Interviewer: The target, a low molecular weight protein tyrosine phosphatase from Burkholderiaceae, has this sequence: MTKKYKVLFLCRENSARSIMAEALLRELGGHRFEAFSAGPEPAVRIHPLTVAQLRPGVSDLGMLCPKSWLEFTGEWAPRMDLVVALDDSVAAPHAPAFPGNPALCEWNIANPLADFLSEPERIRLFDKVFWQIVRQLSALIEAPQNEAMPARATPQCKPSCTGQFANL

The starting minibinder is: MQTPFRSDGKAYLLARDPEDGRYANLLITEEEYREAKANRDDEDVAEALAAEYLAKARASGGTYSLRSLRDQ

Structure prediction before any mutation:
């Protein structure tokens, strides 16, 4: 079939935000996109509240696992067309260079794993973050195919993209 | 609790169905898309629009379809 646009989502633990983004892009745009996720400090497992948030609409969570962003830097790693940092802690210059000179984007979505939240506050924040991610993904999916996948010579995702990919 | 979006020339609304708690990805009209997008930051209006479109989908098999995320 046709070549899919490869997107790598980054968050610190790869157990909440970037997992949600991967799962949602696969479900909503899997005919056009191939989704991945990673982080610098991968958790042991996907957070239970991530699973709870996704289960009502995502049928197969078994392909999702926390993993190190170093798995995407090697010679044999898949080349990404776009790397999306969910916040600045995993954006350039903190992130390693990824092969293939992918476009770079930052969404600035709060970490729902933050300390000092009560359980109800955390559940509410997971839901808020989920819908923020859906909104960002909707913009990515709405972008015309030729704009979302210009010739690989388009490095112009702004480093400070504040919640949207600049060309979407 | 809802997001309108376009894919492949069609307009959709992703919403959480309050009756069963599942996500529904509704095929909607162009006018409905513009209405939902214009009101997406007004929580009360956005929720009311999602409920209206879900009700239309449940009552109609024609211009709307009620389907889960995995049916895409």
């Amino acid at each position: 079939m046709t070549k899919k646009y490869k997107v790598l989502f980054l968050c610190r633990e790869n157990s909440a935000r970037s997992i949600m983004a991967e799962a949602l892009l696969r479900e909503l745009g899997g005919h056009r996109f191939e989704a991945f996720s990673a982080g610098p400090e991968p958790a042991v497992r996907i957070h239970p509240l991530t699973v709870a948030q996704l289960r009502p609409g995502v049928s197969d969570l078994g392909m999702l696992c926390p993993k190190s962003w170093l798995e995407f830097t090697g010679e044999w790693a898949p080349r990404m067309d776009l790397v999306v940092a969910l916040d600045d802690s995993v954006a350039a210059p903190h992130a390693p260079a990824f092969p293939g000179n992918p476009a770079l984007c930052e969404w600035n979505i709060a970490n729902p794993l933050a300390d000092f939240l009560s359980e109800p506050e955390r559940i509410r924040l997971f839901d808020k973050v989920f819908w923020q991610i859906v909104r960002q993904l909707s913009a990515l999916i709405e972008a015309p195919q030729n704009e979302a996948m210009p010739a690989r010579a388009t490095p112009q995702c702004k480093p400070s993209c504040t919640g949207q990919f600049a060309n979407l | 609790m809802q997001t309108p979006f376009r894919s492949d020339g069609k307009a959709y609304l992703l919403a959480r169905d309050p009756e069963d708690g599942r996500y529904a990805n509704l095929l909607i009209t162009e006018e409905e898309y513009r209405e939902a997008k214009a009101n997406r930051d007004d929580e009360d209006v956005a929720e009311a629009l999602a409920a209206e479109y879900l009700a239309k989908a449940r009552a109609s098999g024609g211009t709307y379809s009620l389907r889960s995320l995995r049916d895409q």

Where do they meet?

Designer: Mainly on a helical face of the target, where Leu28, Phe130, Trp131 and Val134 offer nonpolar surface, bordered by Gln53, Pro56, Arg135 and Glu142. The binder presents three strands, a helix and nearby loops. Every structure and outcome here is computed, with no laboratory measurement behind it.

Interviewer: Would Phe5→Tyr with Lys37→His likely compromise the binder's hold?

Designer: Yes, the predicted hold weakens. On the binder's first strand, Tyr5 still touches target Ser138 but loses Glu142. In its helix, Lys37 forms a salt bridge with that glutamate, which the shorter, mostly neutral histidine fails to replace. Either loss could matter.

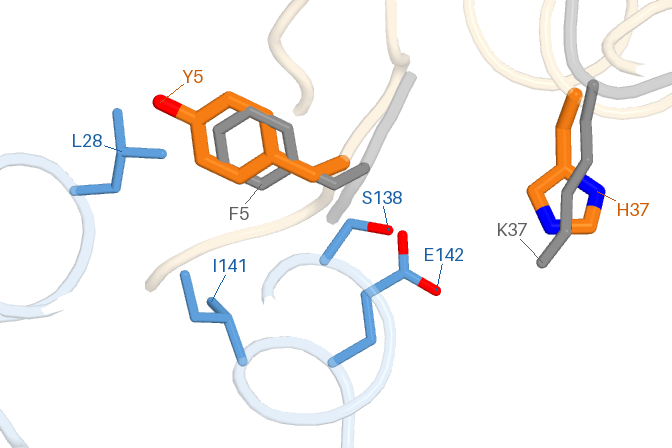
Phe5→Tyr and Lys37→His near target Ser138 and Glu142, with old side chains gray, new ones orange and target residues blue. Here and below, any dashes link polar atoms that lie close in one sampled model; the description keeps to bonds found in a majority of the models.

Interviewer: Up, down or flat: predicted binding after Phe5→Ile and Arg16→Ala?

Designer: Sharply down, with no reliable placement of the binder. Both side chains shrink, perhaps stripping support from target Ser138 and Glu142 and from Pro56, which Arg16 meets from the second strand.

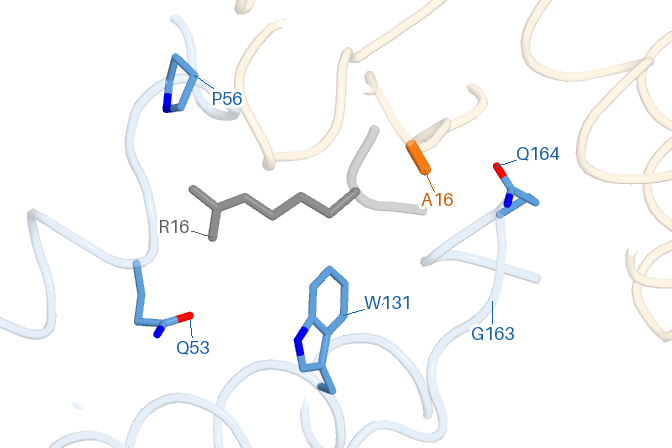
Arg16→Ala near target Gln53, Pro56 and Trp131.

Interviewer: Are Thr3→Ile and Leu69→Ser likely to harm binding?

Designer: Yes, a large loss is predicted. Ile3 extends the first strand's contact from target Val134 to Trp131 and Arg135. But small, polar Ser69 gives up the leucine's loop contacts with target Leu28 and Gly57, and binder Tyr23 slips off target Pro56. Those losses may outweigh the added contact.

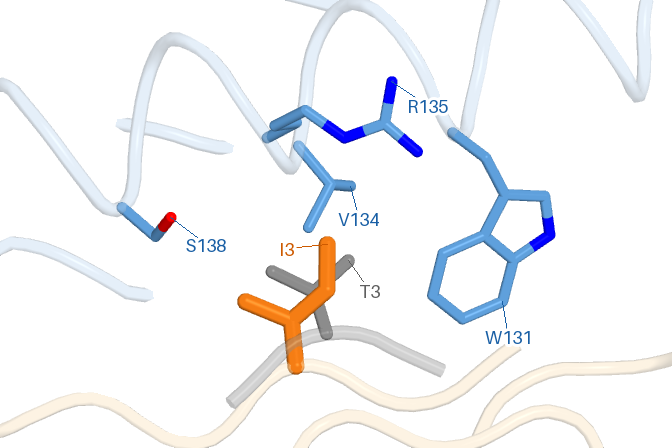
Thr3→Ile beside target Trp131, Val134 and Arg135.

Interviewer: Is the Met1→Val, Tyr23→Ile variant expected to bind less well than the template, our best design so far?

Designer: Yes, much less well in the prediction. From the third strand, Tyr23 hydrogen-bonds to target Gln53 and its backbone while lying against Pro56, Gly57, Phe130 and Trp131. Isoleucine has no polar tip and keeps only the aromatic neighbors. That seems the likelier cause, though Val1 also loosens contact with target Trp131.

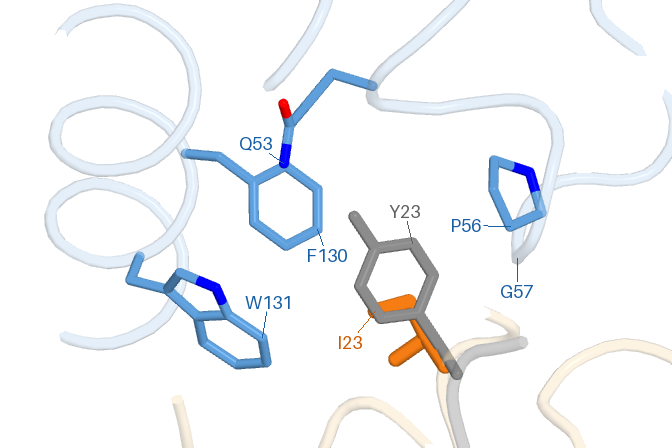
Tyr23→Ile among target Gln53, Pro56, Phe130 and Trp131.

Interviewer: Does Phe5→Tyr with Arg22→Glu improve predicted binding?

Designer: No, it comes out worse. Glu22, on the third strand, settles against target Pro56, while Tyr5 gains target Leu28 and again loses Glu142. Two setbacks cast suspicion on the tyrosine, though neither isolates it.

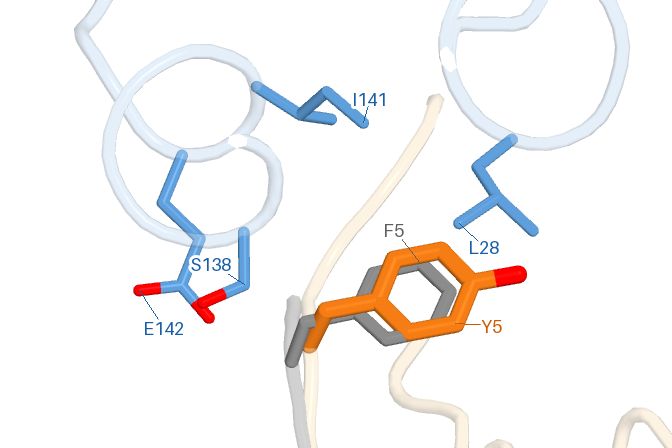
Phe5→Tyr near target Leu28, Ser138, Ile141 and Glu142.

Interviewer: Would Tyr23→Lys with Arg70→Lys likely loosen the hold?

Designer: Unlikely; the predicted hold stays about the same. Lys23 preserves the hydrogen bonds to target Gln53, runs along Phe130 and Trp131, and adds a salt bridge to Asp127, although it leaves Pro56 and Gly57. In a loop, Lys70 loses target Ser59. Position 23 seems to need reach and a hydrogen-bond donor more than a ring. The template stays.

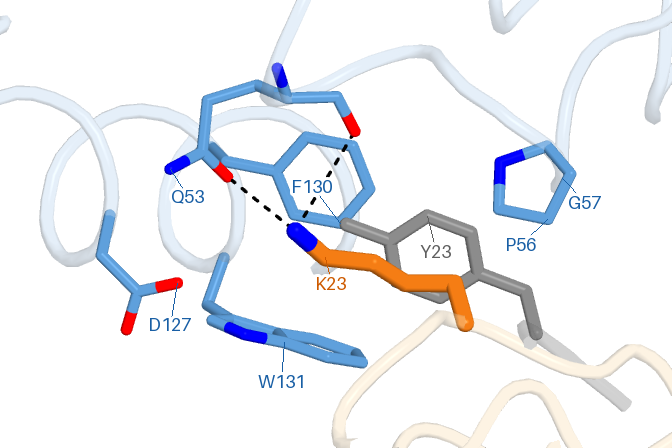
Tyr23→Lys beside target Gln53, Asp127, Phe130 and Trp131.

Interviewer: Which way does predicted binding go after Leu14→Phe and Asp71→Asn?

Designer: Up, and this variant becomes the template. On the second strand, Leu14 reaches only target Trp131 and Val134. Phenylalanine adds Leu24, Leu28 and Phe130, and binder Phe5 now meets target Leu28 and Ile141. Filling that hydrophobic hollow probably explains the gain, since Asn71, in a loop, merely grazes target Gly57.

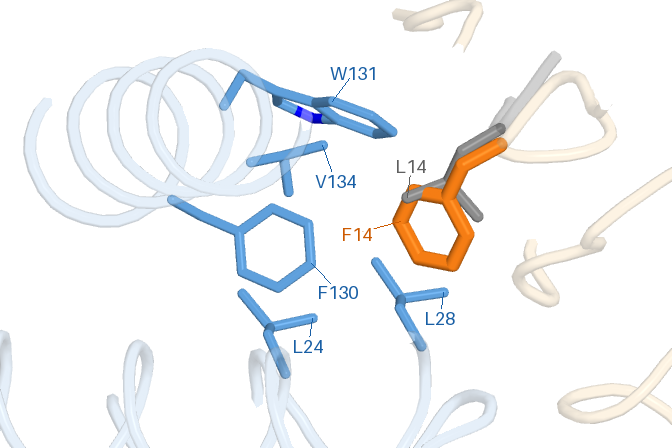
Leu14→Phe among target Leu24, Leu28, Phe130, Trp131 and Val134.

Interviewer: Are Phe14→Leu and Arg40→Leu likely to be harmful?

Designer: Yes, the predicted drop is large. Leu14 retreats to target Trp131 and Val134. In a binder loop, Leu40 stays against target Arg135 and removes the closeness of two positive charges, yet that doesn't rescue the variant. This supports the ring at 14, although Arg40 may contribute too.

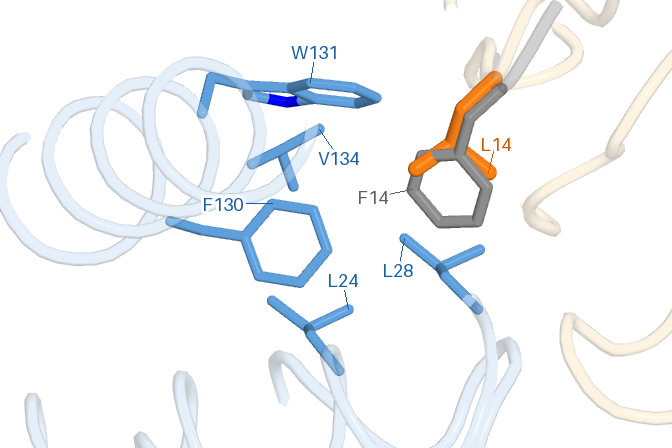
Phe14→Leu near target Leu24, Leu28, Phe130, Trp131 and Val134.

Interviewer: Should Phe14→Tyr with Ser68→Thr bind less well than the template?

Designer: Yes, far less well, as modelled. Tyr14 has the same neighbors as phenylalanine, but the binder shifts, and loop position 68 loses its faint contact with target Glu27 and Gly57. The contact changes alone explain little. Burying a hydroxyl among nonpolar groups may be the cost.

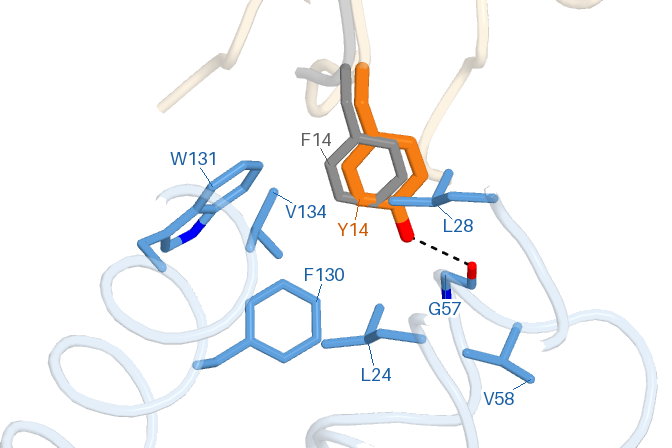
Phe14→Tyr among target Leu24, Leu28, Phe130, Trp131 and Val134.

Interviewer: Do Asp8→Ser and Arg67→Gln improve predicted binding?

Designer: No, they're roughly neutral, so the template stands. Both lie in loops. Ser8 keeps the hydrogen bond to target His31 and removes a negative charge near Glu147, while Gln67 just brushes target residues 57 to 59. This edge appears tolerant of small polar changes.

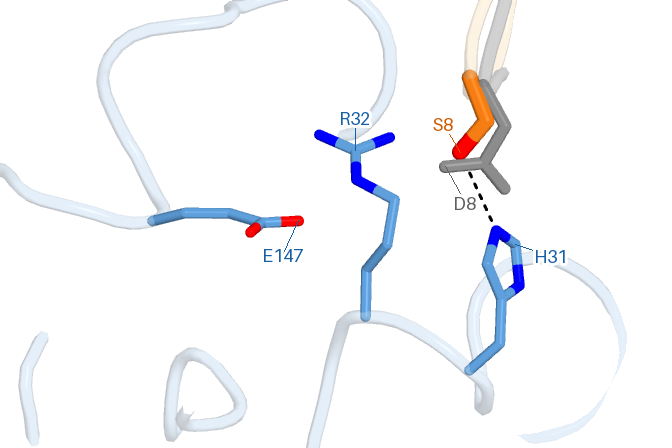
Asp8→Ser near target His31, Arg32 and Glu147.

Interviewer: Would Phe5→Asn with Phe14→Tyr likely compromise the hold?

Designer: Yes, severely; the prediction finds no convincing arrangement. Both phenylalanines touch target Leu28 in the template, and both replacements bring polar groups to that greasy patch, which plausibly undermines it.

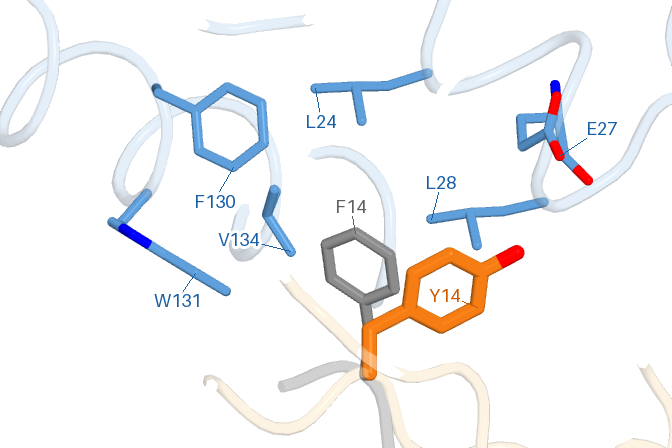
Phe14→Tyr overlaid on the template's pose, near target Leu24, Leu28, Phe130 and Trp131.

Interviewer: Up, down or flat: expected binding after Met1→Val and Thr3→Ile?

Designer: Down. Val1 rests against target Trp131, and Ile3 again spans Trp131, Val134 and Arg135. But the binder shifts: its Phe14 leaves target Leu24 and its Arg40 leaves target Arg135. More contact at the strand's tip may come at the expense of the central fit.

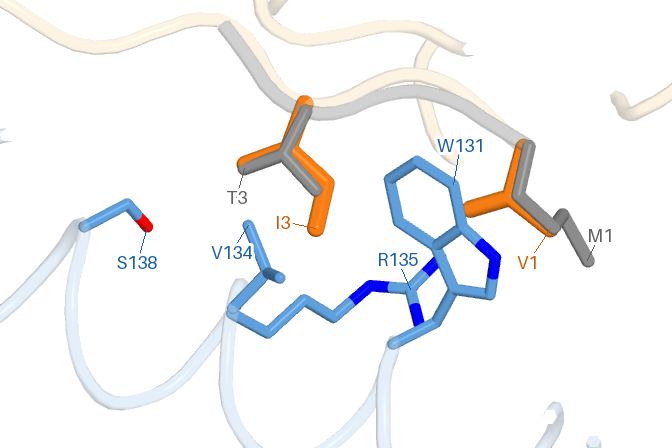
Thr3→Ile and Met1→Val near target Trp131, Val134 and Arg135.

Interviewer: Are Gly21→Leu and Asp41→Glu likely to hurt binding?

Designer: Yes, predicted binding falls steeply, leaving no trustworthy pose. Gly21 sits on the third strand near target Pro56, where leucine might crowd the interface or strain the backbone. Loop residue Asp41 forms a salt bridge with target Arg135, and glutamate keeps the charge but changes the reach. Their effects can't be separated.

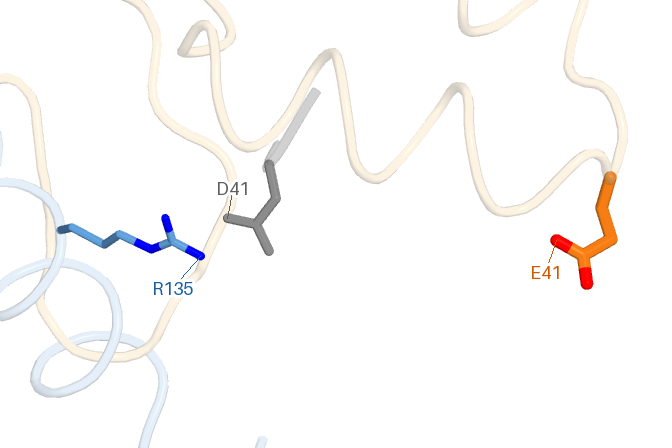
Asp41→Glu overlaid on the template's pose, beside target Arg135.

Interviewer: Is the Thr3→Ser, Lys37→Phe variant expected to bind less well than the template?

Designer: Yes, far less well, and its modelled position is uncertain. Serine lacks the methyl group that could cover target Val134, and phenylalanine cannot form a salt bridge with target Glu142. Both variants that remove Lys37 lose ground, suggesting its charge matters.

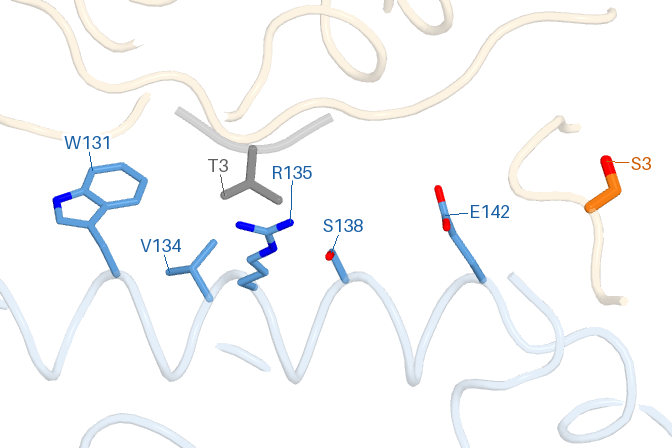
Thr3→Ser overlaid on the template's pose, near target Trp131, Val134 and Ser138.

Interviewer: Does Phe5→Gly with Arg22→Lys improve predicted binding?

Designer: No, it worsens it. Glycine abandons target Leu28 and Ile141 and only skims Ser138 and Glu142. Binder Pro4 gains a backbone hydrogen bond to target Ser138, but binder Phe14 loses target Leu24. Lys22 grazes target Pro56 much as arginine does, so the missing ring is the likelier cause.

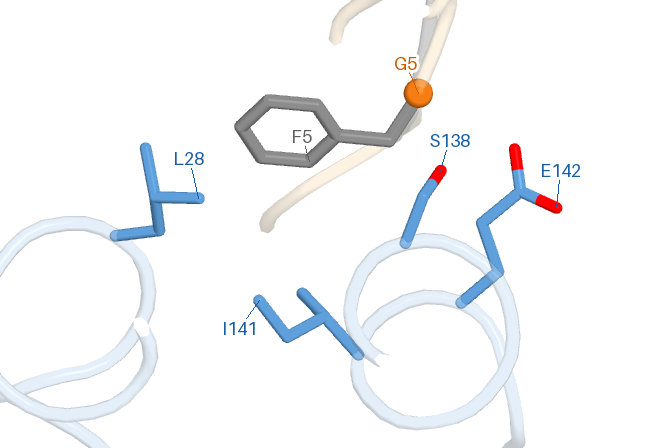
Phe5→Gly near target Leu28, Ser138, Ile141 and Glu142.

Interviewer: Would Met1→Gly with Arg16→Trp likely compromise the hold?

Designer: Unlikely; the predicted hold tightens, and both substitutions enter the template. Arg16 only brushes target Gln53, Pro56, Asp127 and Trp131, whereas Trp16 lies firmly against Pro56. Aromatic rings pair well with proline, which may explain the gain. Position 1 stays marginal beside target Trp131, though a contribution from glycine can't be excluded.

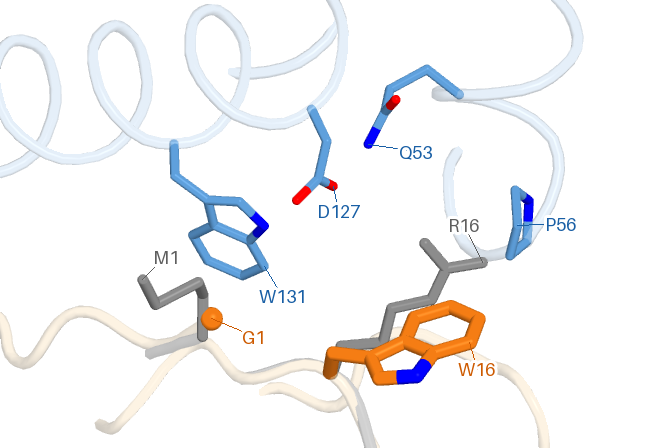
Arg16→Trp and Met1→Gly near target Gln53, Pro56, Asp127 and Trp131.

Interviewer: Which design comes out best overall?

Designer: That one, carrying Met1→Gly, Leu14→Phe, Arg16→Trp and Asp71→Asn. Its predicted binding is far better than the start's, and its interface is modelled with confidence. Its sequence is: GQTPFRSDGKAYLFAWDPEDGRYANLLITEEEYREAKANRDDEDVAEALAAEYLAKARASGGTYSLRSLRNQ

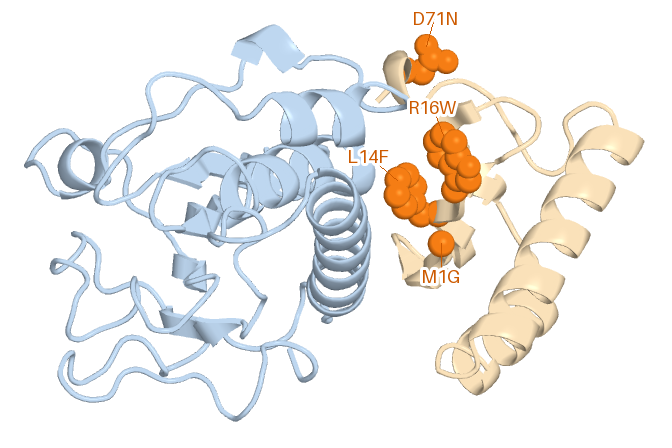
The final complex, with the target pale blue, the binder pale orange and side chains that differ from the start as orange spheres.

Interviewer: What does this target want from a binder?

Designer: The predictions favor nonpolar rings at the center: binder Phe14 in the hollow formed by target Leu24, Leu28, Phe130, Trp131 and Val134, and binder Phe5 beside it against target Leu28 and Ile141. They also favor Trp16 on target Pro56, and a long hydrogen-bond donor at 23, tyrosine or lysine, reaching target Gln53. Around the rim, they support keeping binder Lys37 paired with target Glu142 and binder Asp41 with target Arg135.

They disfavor smaller or more polar side chains at 5 and 14, even tyrosine, as well as isoleucine at 23, replacing Thr3, adding bulk at Gly21 and trading Leu69 for serine. Because the substitutions come in pairs, each preference is an inference, strongest where several variants agree.